The target is a DUF4440 domain-containing protein from Micromonosporaceae.

Target sequence: MEIDRAEVVAEVTAAFAGYEQALVDGDADRICGYFWQSDRTVRFGLADHQYGWDEQRTWRAAQPALPPGRRLVDPVVTTFGPDLAVVTTRFGYPGAAATGRQTQTWVRLPVGWRIVTAHVSEPAGTPT

Starting minibinder: GSKKWELESYTAIIVENTEGGEVITTYVVVLDFVDKKNSEDKIKFEFEASSKEIRVVFRRNGKAFKAIEYKDAPDFARKIAEKLIEELKQ

All structures and outcomes here are computed predictions, and none has been checked by experiment.

The first candidate makes the substitutions E46S and F65M in the starting design, which serves as the template, meaning the best design so far. Binder E46 grazes target A10 and T13, while F65, in a loop, rests on target A10 and E11. The pair is predicted to be neutral and is not kept. S46 has no steady contact, M65 retains only target A10, and binder A64 leaves target E7, so these lost contacts may matter little.

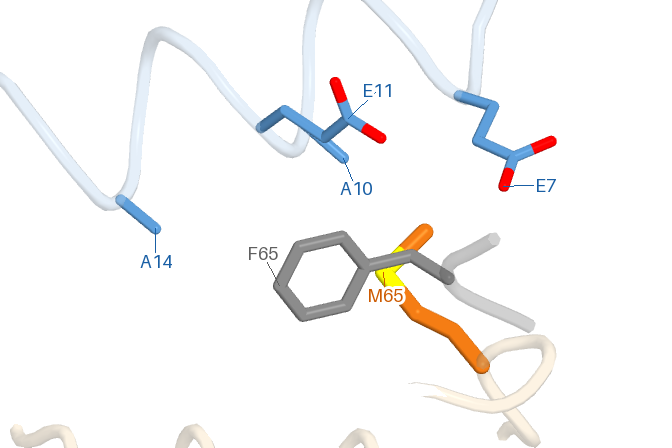
F65M near target E7, A10, E11 and A14, with the old side chain gray, the new one orange and target residues blue. Each close-up shows one of several predicted models, with close polar atoms joined by dashes; a bond that most other predictions lack is treated as absent in the text.

I13T changes a residue in the binder's first strand that lies against A17 on a target helix. The modelled interface deteriorates sharply. No reliable bound arrangement emerges, perhaps because the smaller, more polar threonine covers that alanine poorly.

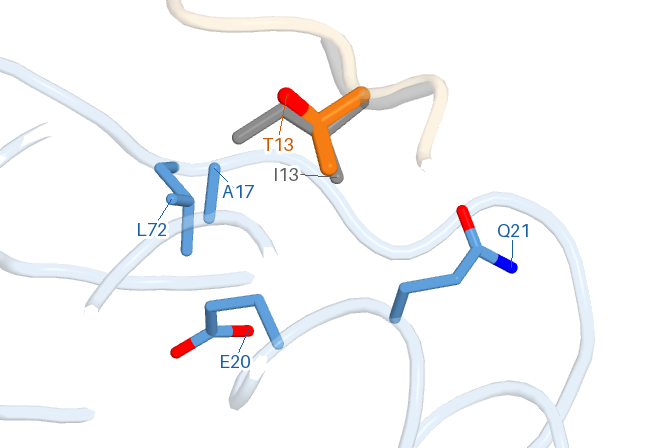
I13T laid onto the template's pose, near target A17, E20, Q21 and L72.

Next come V15M, E16K and F65L. Binder V15 touches target L72 and P75, and F65 touches target A10 and E11. Binder E16 lies against target R71 and V73, forms a salt bridge with R71, and shares backbone hydrogen bonds with L72 and D74. This combination is predicted to be harmful. M15 adds target F16 and L65 keeps both partners, but K16 retains only the backbone bonds. A positive charge beside the arginine is a plausible cause, though it is not isolated here.

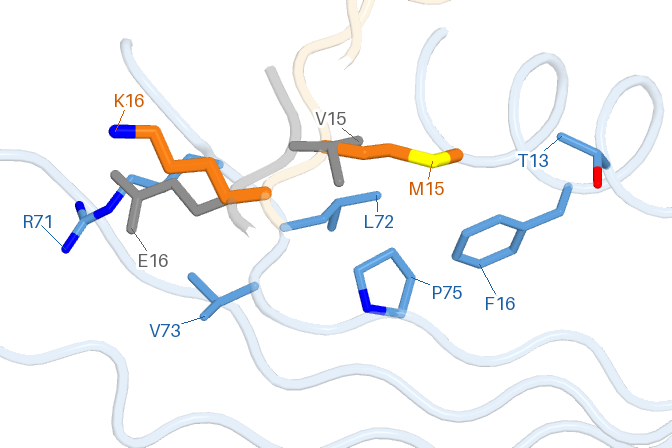
E16K and V15M with target F16, R71, L72, V73 and P75.

T18N replaces a first-strand threonine that hydrogen-bonds to target D74 through both backbone and side chain. The prediction is that it is harmless, and the template stays. Asparagine keeps both bonds, so it seems to do the same job.

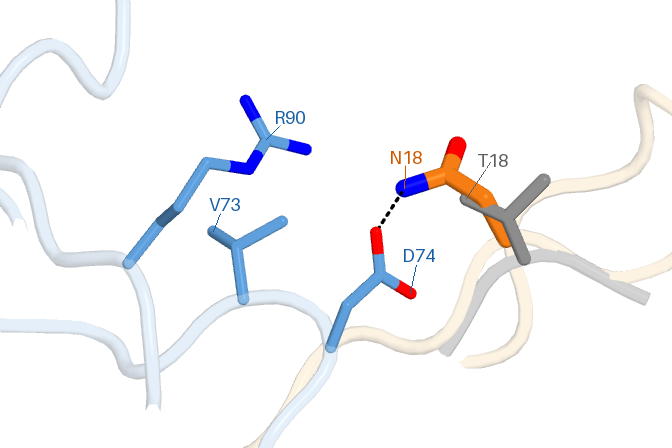
T18N beside target V73, D74 and R90.

T18Q alters the same partner of target D74, together with K44Y, where the third-strand lysine skims target A14. The modelled interface neither improves nor deteriorates appreciably. Q18 keeps only the backbone bond, and Y44 settles against target A14. Either the side-chain bond is dispensable or the new packing offsets its loss.

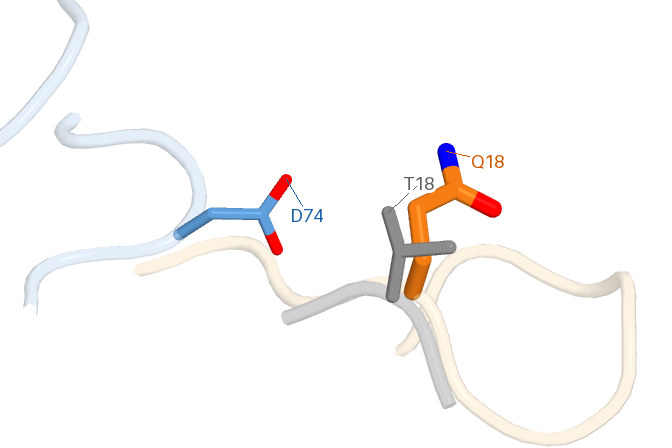
T18Q beside target D74.

Another candidate combines Y10F, E16P and N17D. Binder Y10 brushes target Q21, N17 brushes target D74 and P75, and E16 holds its salt bridge and backbone pairing. The set is predicted to be strongly deleterious, and the binder cannot be placed with confidence. Proline is a likely culprit because it lacks the amide hydrogen used in strand pairing, although D17 could also repel target D74.

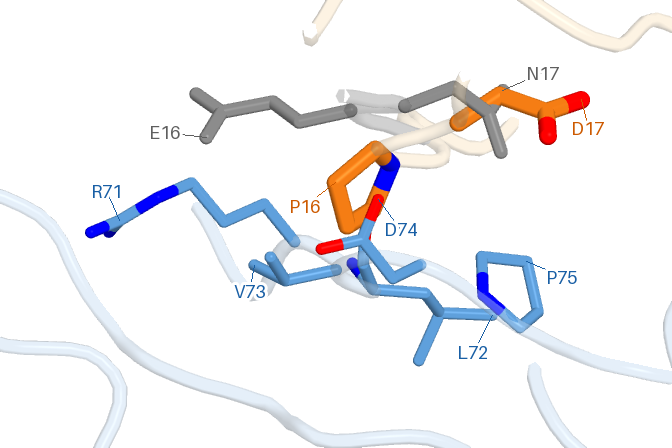
E16P and N17D laid onto the template's pose, along target R71, L72, V73, D74 and P75.

I13K, I14Q and E16Y all fall in the first strand. I13 covers target A17, I14 leans on target R71 and pairs with the backbone of L72, and E16 complements the charge of R71. Here the modelled interface deteriorates severely. With no dependable pose to inspect, I can only infer that removing two hydrophobic side chains and the acid together is too costly.

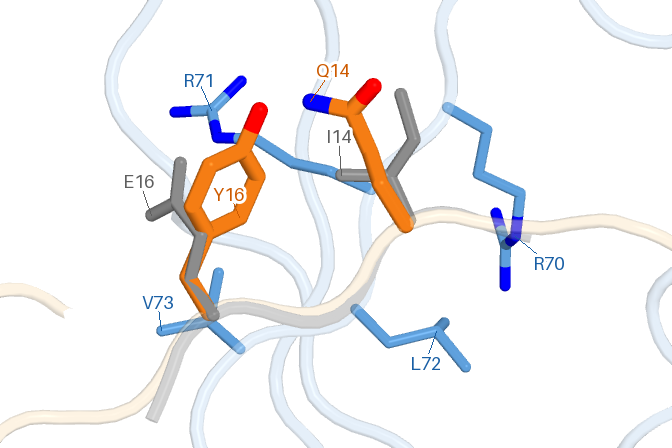
E16Y and I14Q laid onto the template's pose, near target R70, R71, L72 and V73.

Y10N, T11W and I13L change residues facing the target helix: Y10 grazes target Q21, T11 sits on A17 and Q21, and I13 sits on A17. This candidate is predicted to be very harmful. It yields no convincing complex, possibly because tryptophan is too large for a position so near the helix, though the other substitutions may contribute.

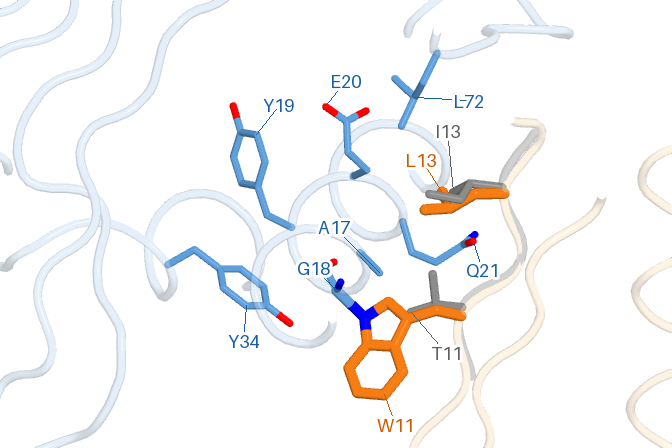
T11W and I13L with target A17, G18, E20 and Q21.

I13V alone trims one carbon from the side chain over target A17. The modelled interface deteriorates, though less than with threonine. Valine only skims target A17, E20 and Q21, suggesting that reach matters here and that the polarity of the similarly sized threonine adds a further cost.

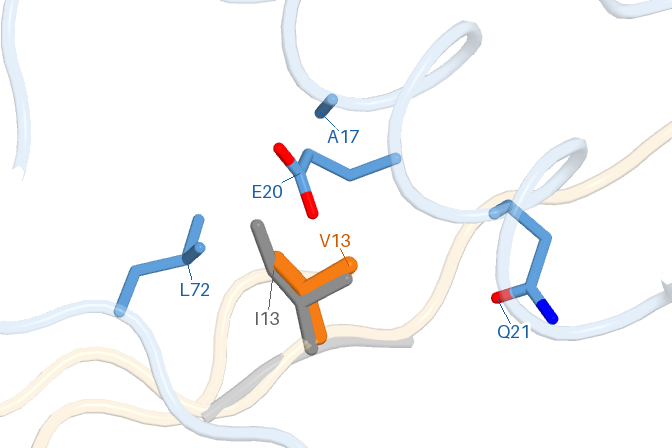
I13V near target A17, E20, Q21 and L72.

N17K comes paired with V57N. Binder N17 lightly touches target D74 and P75, while V57, in the fourth strand, has no consistent partner. The modelled interface improves greatly, and this candidate becomes the template. K17 just grazes target D74, and N57 meets target A10. Binder I13, V30 and E46 gain packing with target E20, A14 and A10 respectively, while binder I14 loses its contacts. Lysine may suit the nearby acid, or the sheet may sit better on the helix, but neither substitution can be credited alone.

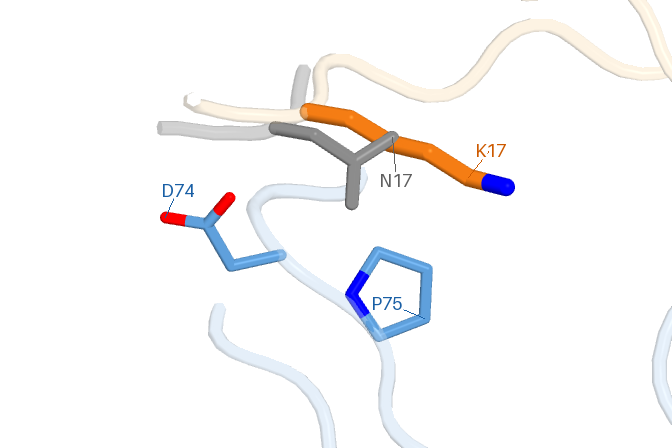
N17K beside target D74 and P75.

On this template, T11I, V30E and E46N alter three strands. T11 contacts target A17, G18 and Q21, V30 contacts target A14, and E46 contacts target A10 and T13. Together they are predicted to be highly deleterious. I11 keeps the same partners, but E30 and N46 make no steady contact, and binder N57 and F65 come off target A10. A charge facing alanine, extra bulk at position 11, or both may lift the sheet away.

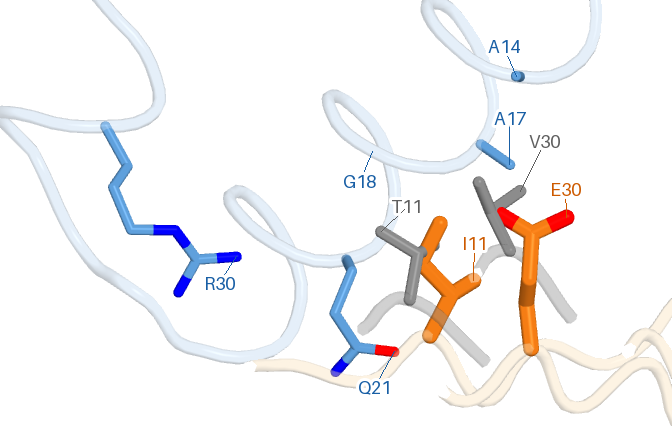
T11I and V30E with target A14, A17, G18 and Q21.

T11A shortens that same threonine over target A17, G18 and Q21. It is predicted to be beneficial and joins the template. Alanine still touches target A17 and Q21, and binder I14 regains its packing and backbone pairing, although a few other contacts lapse. A small side chain probably lets the strand fit the helix while pairing with target L72.

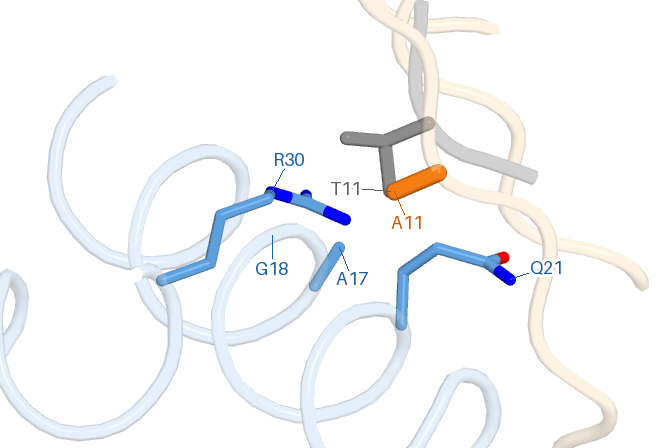
T11A near target A17, G18, Q21 and R30.

K44Q, E46L and N57L follow. In the template, K44 skims target A14, E46 rests on target T13, and N57 rests on target A10. The modelled interface improves, so all three are carried forward. L46 covers both target A10 and T13, whereas Q44 and L57 make only glancing contact. Binder Y10 also gains packing with target Q21 and a backbone hydrogen bond to target R30. Leucine plausibly suits the methyl groups of alanine and threonine better than glutamate does, though its share is not isolated.

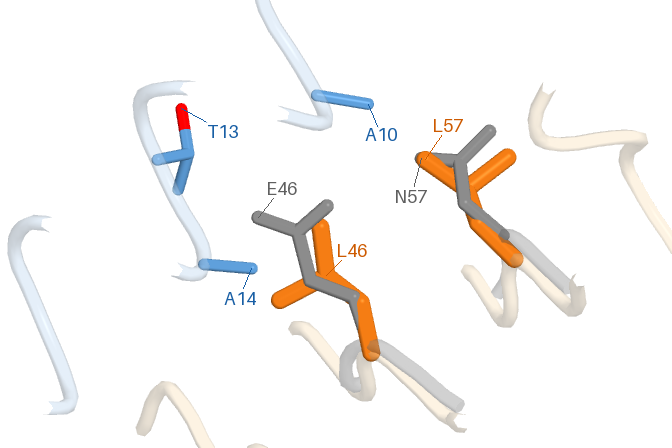
E46L and N57L with target A10, T13 and A14.

S9F, I13N and E16D return to the first strand, where S9 grazes target R30, I13 covers target A17, and E16 engages target R71, L72 and D74. The result is predicted to be neutral, leaving the template unchanged. F9 lies against target G18, Q21 and R30, N13 touches target A17 and L72, and D16 keeps the salt bridge and backbone bonds. Position 13 can therefore accept a polar residue in this setting, although the phenylalanine may be masking a cost.

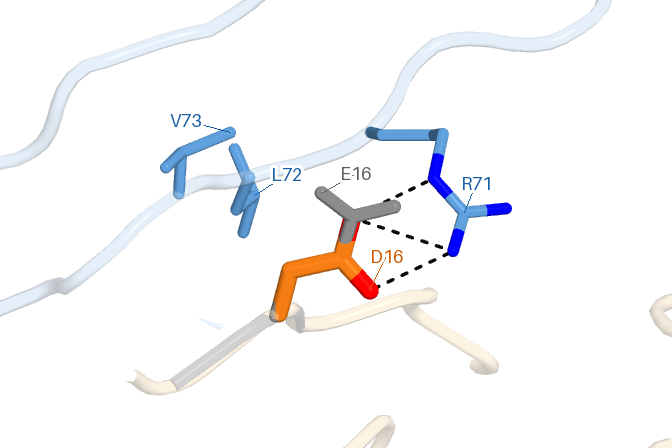
E16D beside target R71, L72 and V73.

A81V changes a residue in the binder's helix with no regular target contact. It is predicted to be harmless but is not adopted. Valine makes no steady contact either, which likely explains the indifference.

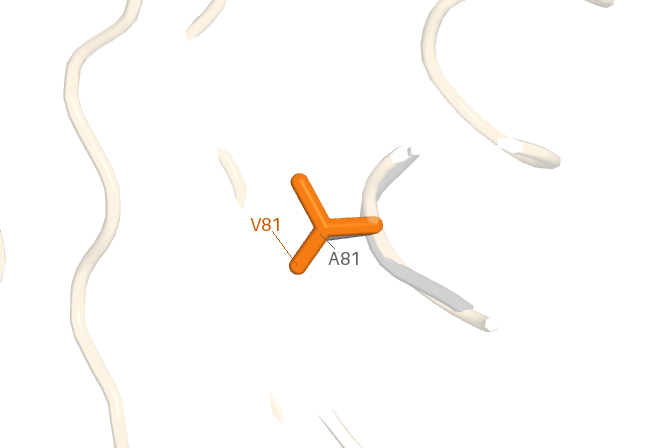
A81V, with no target residue near enough to draw.

A11I, V30I and E48D change residues that respectively rest on target A17 and Q21, rest on target A14, and graze target T13. The modelled interface deteriorates drastically, leaving no trustworthy pose. Crowding against the helix is a reasonable guess: every candidate with isoleucine or tryptophan at position 11 fares badly, though always alongside other substitutions.

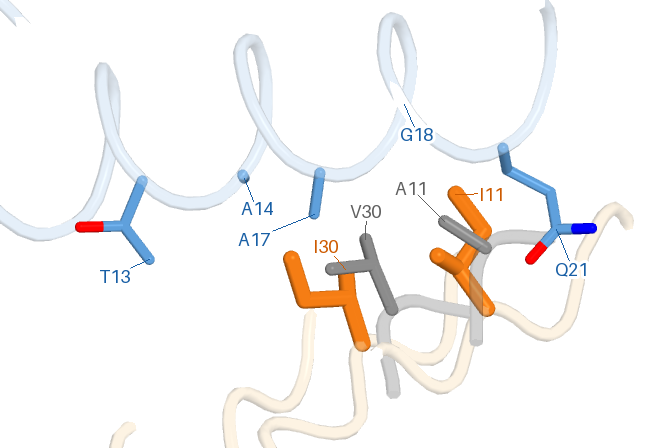
A11I and V30I with target T13, A14, A17, G18 and Q21.

The best design overall carries T11A, N17K, K44Q, E46L and V57L relative to the start, and its modelled interface is confident and greatly improved.

Final sequence: GSKKWELESYAAIIVEKTEGGEVITTYVVVLDFVDKKNSEDKIQFLFEASSKEIRVLFRRNGKAFKAIEYKDAPDFARKIAEKLIEELKQ

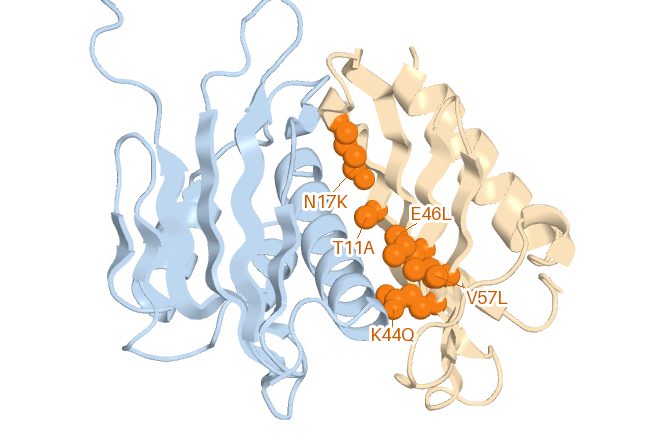
The whole final complex, with the target pale blue, the binder pale orange and side chains that differ from the start as orange spheres.

For this target, the predictions favor a binder strand that pairs with the backbone of target L72 and D74 through binder positions 14 and 16. Position 16 appears to want an acid facing target R71, with I14 and V15 supplying packing nearby. Position 18 hydrogen-bonds to target D74 and accepts several polar side chains.

Against the target helix, the predictions favor alanine at binder position 11 and isoleucine over valine or threonine at 13. The best model also covers target A10, T13 and A14 with binder V30, L46 and F65, and bridges binder R59 to target E11. K17, Q44 and L57 arrive in favorable combinations, but their individual value is unknown. The things to avoid, judging mostly from combined substitutions, are bulk at 11, proline or a positive charge at 16, and an acid at 30.